Nanobody design against a CheX-like protein

A phenylalanine on a target helix, surrounded by methionines, lay at the centre of the site covered by the starting nanobody. The target was a chemotaxis phosphatase CheX-like domain-containing protein from Bacillaceae. All structures and binding changes described here were computed, and none was checked by experiment.

Target sequence: MHFIQGIITSMKNVVPLQITNSFPKRLEHSVVVDYGVSIELIGDMKGKLVMTGDVAVFSAIGQSMFGMPLEGEMLDSFIGELGNMIAGSFSTILVEYGVTTDITTPFVIKEHIVLAEFDKGMQVPLSFQDTGDMDIYLLLD

Starting nanobody: QLQLVESGGGLVQAGGSMRLSCAASRNIDNYVMGWHRQAPGKQRELVAKILGRFTIYADSVKGRFTISRDNTKNTVYLQMNSLKVEDTAVYYCAAFDLSTRKYYWGQGTQVTVSS

In silico complex, binder last:
């Protein structure tokens, strides 16, 4: 479970909101994503780190960081950078466990997609105090 | 605590350019950095903010001003082009600490645009 704790720590390092998590869940076949960001991991750990949730949750995260609402294309650009920061923090934490991983350019998800190309999948449900919920997926090759 | 020191202000003719610098006393990776300004008799207003590669600008400066950063020097810049008399103000560097949720402000640098 070091990787799951690494994800949670990464989120807490970046997002200035109170975060709690539920028990992680194993993903069997595929996940459906309607809005979020996907970052490809390459090197010792290969796969995708995916953040997904309602637009309102991402907007509230942006509000907490910038003190103003982010909407539309500006929000989409912001969640790309948020993905970079979370994945970058996660990559740094993995070095402490002897795992060298790099990240790719984030892919912003704005339309319904199904992610099915993985060997092992984990879902980490997160709650943000007074804001809403988000899921983080770790989809490994 | 975080110290912010602005420099680069002064007198410039309308249509000219000027670059402001903000030197931070610590690493700025985990801060939302920005510039605000306050013209005589007016409230302080946002000019620009930067986090990583993500930037935002006030409508009044879009296309003329560019915020950037150099993390190896712990420095944030504001490149101001096509300056107008209404850009005359004291310009303040600001930092928002993502981990502590505290704001830090510099002392300001005067920019005066003459016609």
């Amino acid at each position: 479970m070091h990787f799951i704790q690494g994800i949670i720590t990464s989120m807490k390092n970046v997002v200035p909101l109170q975060i709690t998590n539920s028990f992680p869940k194993r993903l069997e076949h595929s996940v459906v994503v309607d809005y979020g960001v996907s970052i490809e991991l390459i090197g010792d750990m290969k796969g995708k780190l995916v953040m997904t949730g309602d637009v309102a949750v991402f907007s509230a995260i942006g509000q907490s960081m910038f003190g103003m609402p982010l909407e539309g294309e500006m929000l989409d650009s912001f969640i790309g950078e948020l993905g970079n920061m979370i994945a970058g923090s996660f990559s740094t934490i993995l070095v402490e466990y002897g795992v060298t991983t790099d990240i790719t350019t984030p892919f912003v998800i704005k339309e319904h997609i199904v992610l099915a190309e993985f060997d092992k999948g984990m879902q980490v449900p997160l709650s943000f105090q007074d804001t809403g919920d988000m899921d983080i997926y770790l989809l490994l090759d | 605590q975080l110290q912010l020191v602005e420099s680069g202000g002064g007198l410039v003719q309308a249509g000219g350019s000027m670059r402001l610098s903000c030197a931070a006393s610590r690493n700025i990776d985990n801060y939302v950095m920005g510039w605000h300004r306050q013209a005589p008799g007016k409230q302080r207003e946002l000019v620009a903010k930067i986090l990583g590669r993500f930037t935002i600008y006030a409508d009044s400066v879009k296309g003329r001003f560019t915020i950037s950063r150099d993390n190896t020097k712990n420095t944030v810049y504001l490149q101001m082009n096509s300056l107008k008399v209404e850009d005359t103000a004291v310009y303040y560097c600001a930092a928002f600490d993502l981990s502590t949720r505290k704001y830090y402000w510099g002392q300001g640098t005067q920019v005066t645009v003459s016609s």

Residues were numbered sequentially along each chain, not by an antibody scheme.

1. The first round put proline in place of Leu98, a residue in the binder's CDR3 that touched target Pro16 and Met65. The mutation was predicted to strengthen binding and became the running best. Proline kept both contacts, and new ones appeared elsewhere: binder Leu46, Arg53 and Phe96 met target Met68, Glu81 and Phe66, respectively. Its ring restricts the backbone and may have held the loop in a better-fitting shape.

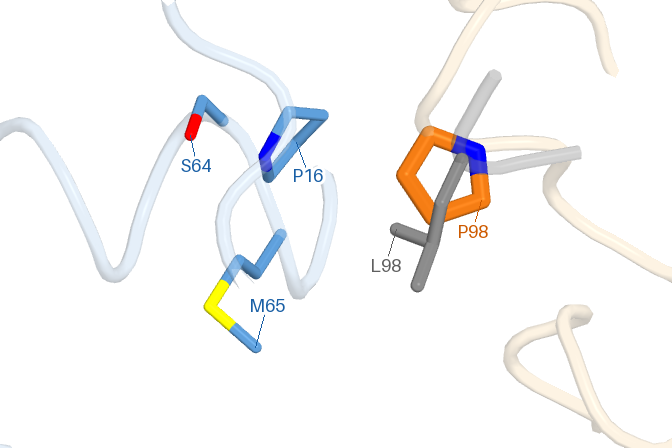
Proline (orange) in place of Leu98 (gray, from the old binder laid onto the new pose), with target Pro16, Ser64 and Met65 in blue. Only one of the repeated predictions is pictured each time, with dashes for its possible hydrogen bonds; only those that persist from model to model count as bonds in the text.

2. Valine was tried in place of Lys49 in CDR2, where the lysine lay against target Phe66 and hydrogen-bonded to its backbone. A large predicted loss followed, and lysine stayed. The mutant could not be placed reliably on the target. Valine is short and has no side-chain donor, so the missing hydrogen bond was a plausible cause.

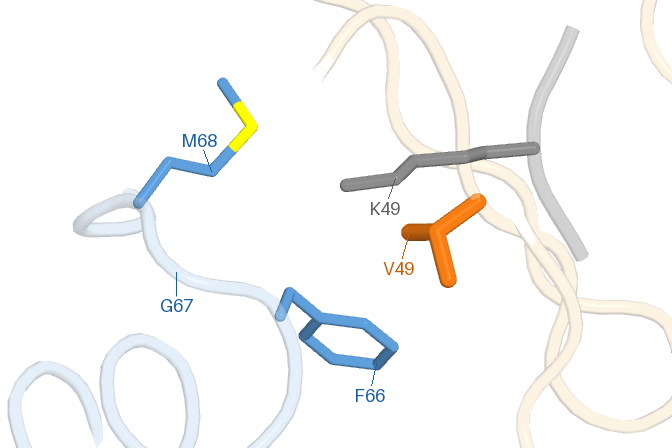
Valine in place of Lys49, with target Phe66, Gly67 and Met68.

3. Glutamate went in place of Ile50, a CDR2 residue that only grazed target Phe66. Predicted binding was essentially unchanged, and the mutation was not kept. Glutamate was just as marginal a partner for Phe66, while binder Pro98 lost its contact with target Pro16. Position 50 probably contributed too little to the interface for the charge to matter.

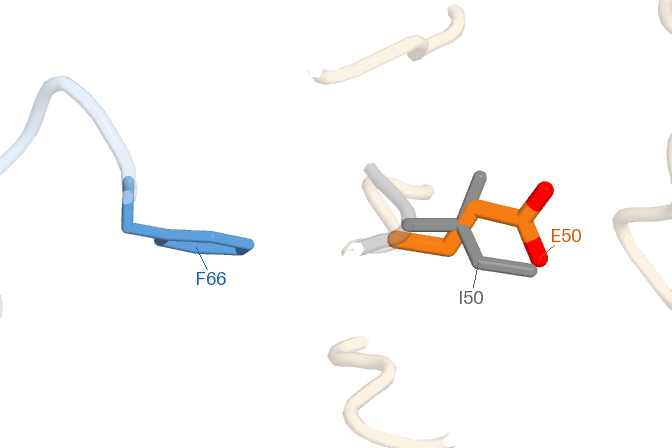
Glutamate in place of Ile50, with target Phe66.

4. This round put tryptophan in place of Ile56, which rested in CDR2 against target Phe66, Met68 and Met74. The result was a predicted gain, and it was carried forward. Tryptophan touched the same residues. Its broad ring likely covered them more fully, since flexible methionine side chains settle well against aromatic faces.

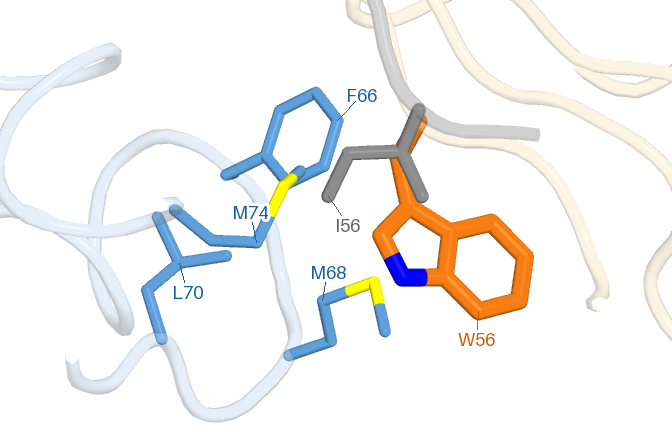
Tryptophan in place of Ile56, with target Phe66, Met68, Leu70 and Met74.

5. Threonine was tested in place of Phe54, the CDR2 ring nestled among target Phe66, Leu70, Met74, Ser77, Phe78 and Glu81. Binding was predicted to weaken sharply, so the running best stood. No dependable bound arrangement emerged. A small polar side chain presumably could not fill this largely hydrophobic pocket.

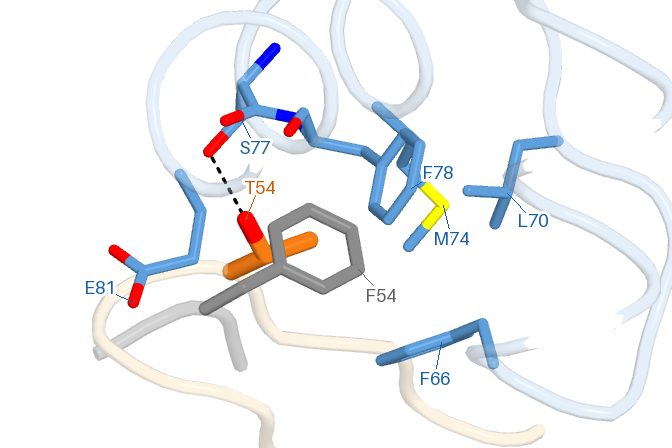
Threonine in place of Phe54, with target Phe66, Leu70, Met74, Ser77, Phe78 and Glu81.

6. In CDR1, alanine went in place of Val32, which touched target Phe66. This was predicted to strengthen binding, and alanine joined Trp56 and Pro98 in the running best. It still reached Phe66, while binder Phe96 gained contact with target Met65 and binder Tyr103 hydrogen-bonded to the backbone of target Gly67. Trimming the side chain may have let CDR3 settle closer.

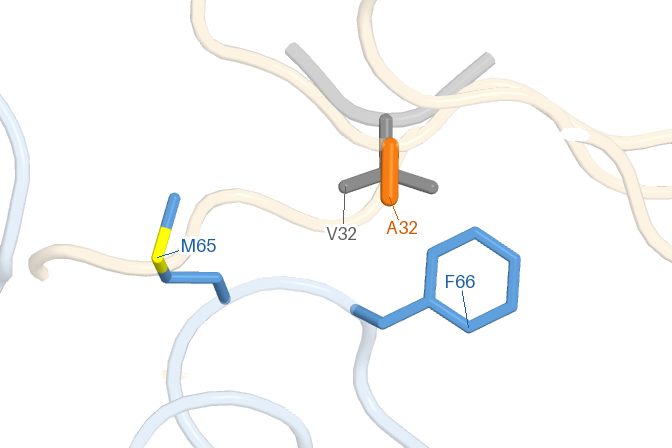
Alanine in place of Val32, with target Met65 and Phe66.

7. Next came histidine in place of Leu51, a CDR2 residue that lay against target Met65, Phe66 and Met85. The predicted loss was large, and leucine was retained. Histidine kept Met65 and Phe66 but not Met85, and binder Phe54 parted from target Leu70. A flat, polar ring probably suited this greasy patch less well than leucine did.

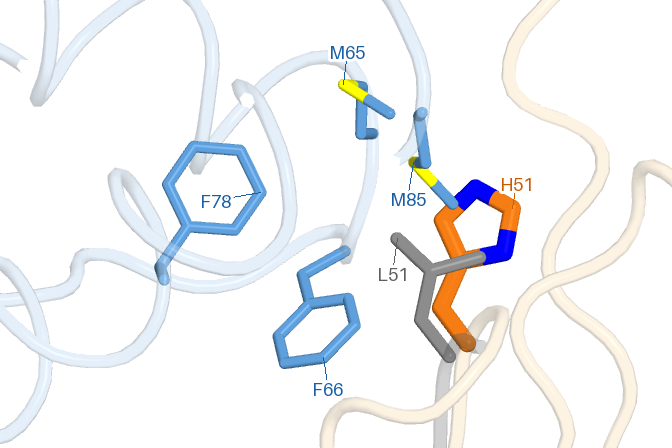
Histidine in place of Leu51, with target Met65, Phe66, Phe78 and Met85.

8. Methionine was tried in place of Ile50, which made only glancing contact with target Phe66. The prediction hardly moved, and isoleucine stayed. Methionine brushed Phe66 just as lightly. Together with the glutamate result, this suggested that the interface was fairly indifferent to the side chain at this CDR2 position.

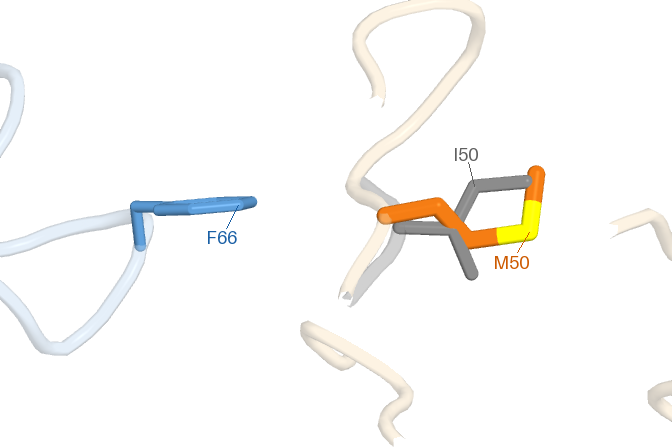
Methionine in place of Ile50, with target Phe66.

9. Leucine went back in place of Pro98, which at this stage touched target Pro16. The reversion was predicted to weaken binding greatly and was discarded. Leucine contacted target Met65 but no longer Pro16. As in the first round, the comparison was consistent with proline setting a favorable CDR3 shape.

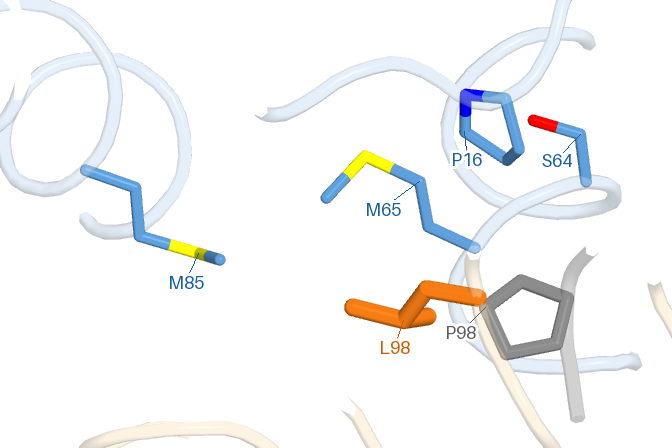
Leucine in place of Pro98, with target Pro16, Ser64, Met65 and Met85.

10. Arginine was tested in place of Phe96, a CDR3 residue lying across target Met65, Phe66 and Gly67. Predicted binding stayed about level, and the running best was unchanged. Arginine touched Gly67 and hydrogen-bonded to the backbone of target Ser64, while binder Asn30 bonded to the backbone of target Asn13. However, binder Leu46 left target Met68, and binder Tyr103 lost its bond to Gly67. The new polar contacts seemed roughly to offset what was given up.

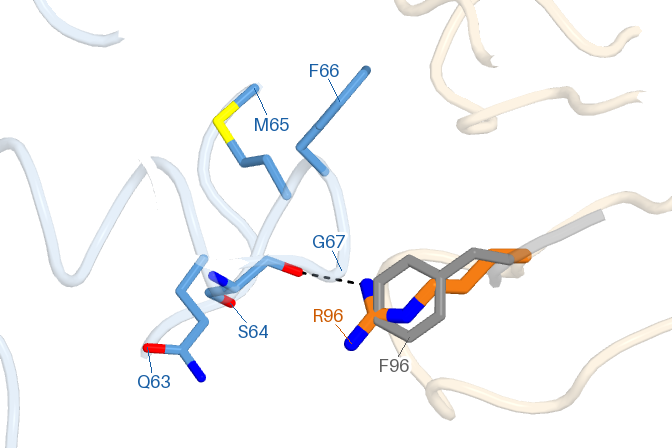
Arginine in place of Phe96, with target Gln63, Ser64, Met65, Phe66 and Gly67.

11. This round put leucine in place of Gly52, a CDR2 residue that skimmed target Glu81 and Met85. It brought a large predicted loss and was dropped. Leucine reached Met85, but binder Arg53 lost both its backbone hydrogen bond and its packing with Glu81, and binder Phe54 lost target Leu70. The added bulk probably displaced the neighbouring part of the loop.

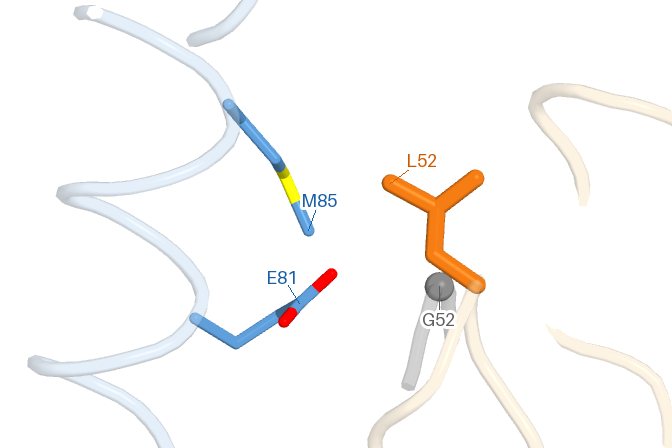
Leucine in place of Gly52, with target Glu81 and Met85.

12. Methionine was then tried in place of Gly52, the same glycine at the fringe of target Glu81 and Met85. Binding was predicted to weaken, and glycine remained. Methionine made contact with Met85 while binder Leu51 lost it. The new side chain appeared to compete with its neighbour, though its flexibility may have made it less disruptive than leucine.

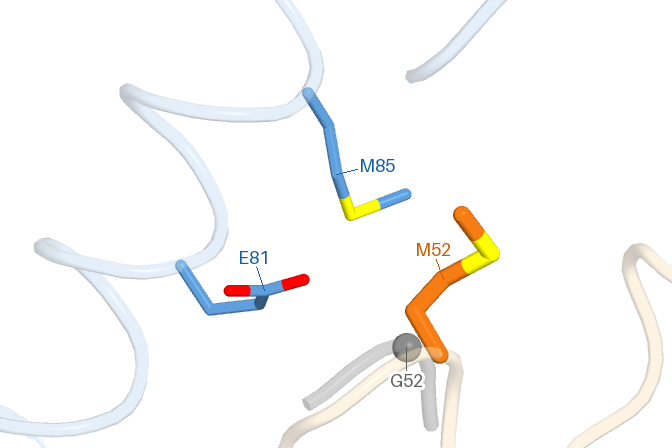
Methionine in place of Gly52, with target Glu81 and Met85.

13. In CDR3, lysine went in place of Arg101, which leaned on target Ser64. No clear change in binding was predicted, so arginine stayed. Lysine kept the positive charge but only brushed Ser64, which suggested that close contact there was worth little.

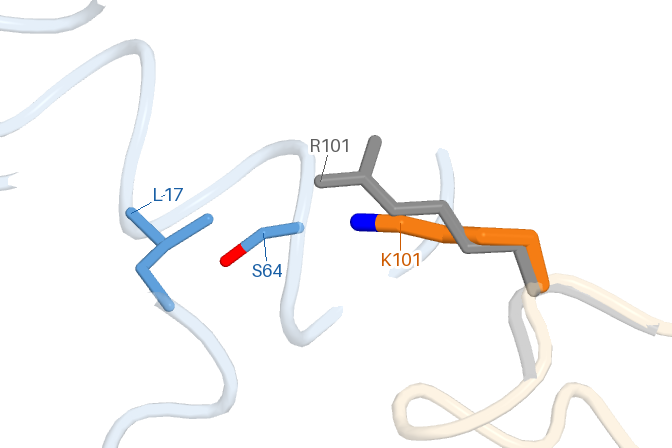
Lysine in place of Arg101, with target Leu17 and Ser64.

14. Threonine was tested in place of Phe96, the CDR3 ring over target Met65, Phe66 and Gly67. The outcome was a predicted loss, and the running best stood. Threonine made no lasting target contact, and binder Ala32, Leu46 and Leu51 came away from target Phe66, Met68 and Met85, respectively. Because arginine had been tolerated, reach seemed to matter more here than aromatic character.

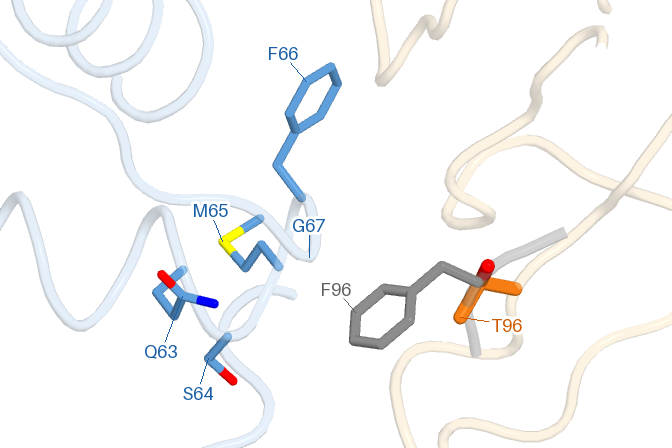
Threonine in place of Phe96, with target Gln63, Ser64, Met65, Phe66 and Gly67.

15. Glutamine went in place of Tyr103, the CDR3 residue hydrogen-bonded to the backbone of target Gly67. The mutation was predicted to be about neutral and was not adopted. Glutamine found no consistent partner on the target. The lost bond may have added little, as often happens when water can satisfy the same groups.

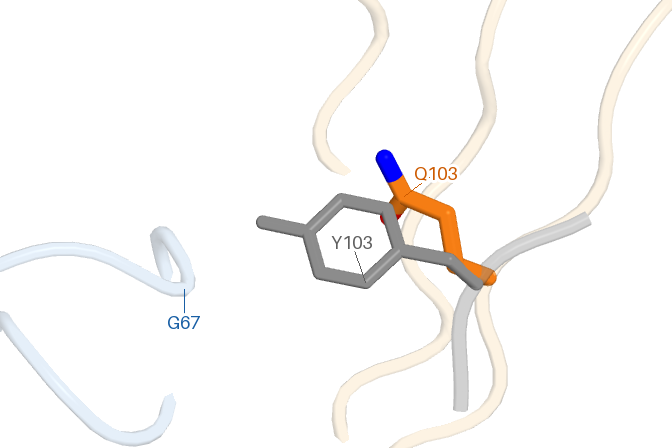
Glutamine in place of Tyr103, with target Gly67.

16. Valine was tried next in place of Tyr103, again replacing the hydrogen-bond partner of target Gly67. Predicted binding held steady, and tyrosine was kept. Valine also made no persistent contact. With polar and hydrophobic replacements both tolerated, the bond looked dispensable and was unlikely to explain the predicted gain in round 6.

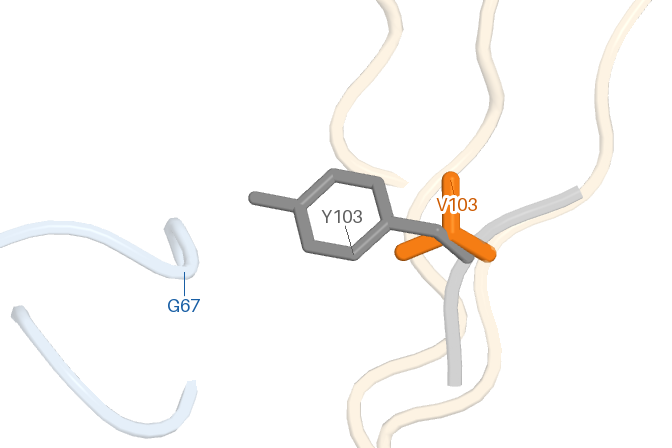
Valine in place of Tyr103, with target Gly67.

17. Aspartate went in place of Gly52, which lightly touched target Glu81 and Met85. The mutation was predicted to weaken binding and was set aside. Aspartate contacted Met85 but brought its negative charge close to that of Glu81, and binder Arg53 lost its backbone hydrogen bond to that glutamate. Repulsion may have contributed, but uncharged replacements had also fared poorly, so the shared cause was more likely a need for glycine's small size or backbone freedom.

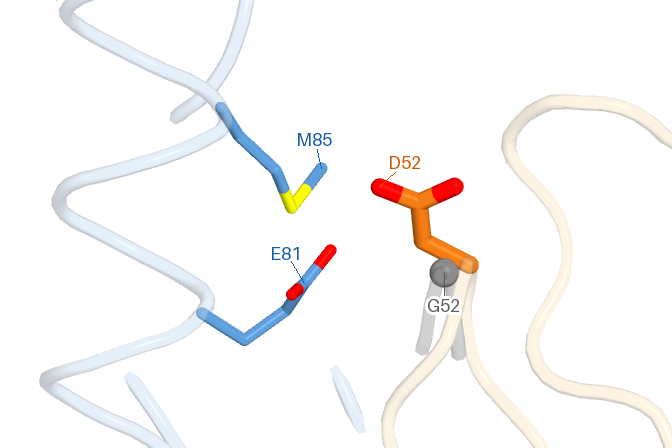
Aspartate in place of Gly52, with target Glu81 and Met85.

The best design overall came from round 6 and carried alanine in place of Val32, tryptophan in place of Ile56 and proline in place of Leu98. It was predicted to bind far more strongly than the starting nanobody.

Final nanobody: QLQLVESGGGLVQAGGSMRLSCAASRNIDNYAMGWHRQAPGKQRELVAKILGRFTWYADSVKGRFTISRDNTKNTVYLQMNSLKVEDTAVYYCAAFDPSTRKYYWGQGTQVTVSS

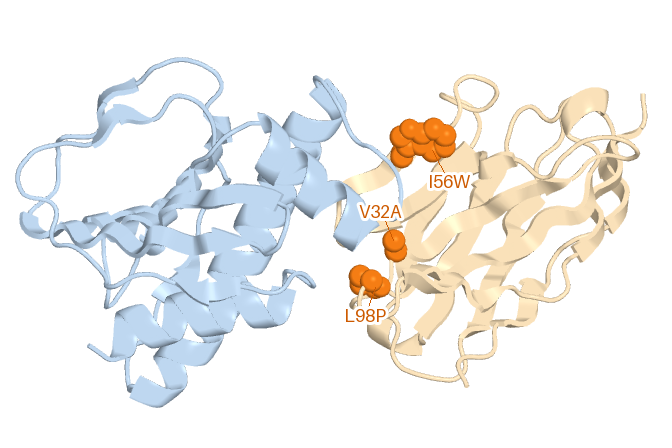
The whole final complex, with the target in pale blue, the binder in pale orange and the side chains that differ from the start as orange spheres.

The predictions favored a binder that surrounded target Phe66 and the nearby methionines with mostly hydrophobic side chains. CDR2 carried much of that interface: aromatic Phe54 in the pocket, a broad Trp56 ring over target Met68 and Met74, aliphatic Leu51 reaching target Met85, and Lys49 bonding to the backbone of target Phe66. Elsewhere on the binder, they favored a small residue at 32, proline at 98, and a side chain at 96 long enough to reach the target. Binder positions 50, 101 and 103 tolerated the replacements tried. The predictions argued against short side chains at 49, 54 or 96, a polar ring at 51, and adding bulk or negative charge at Gly52.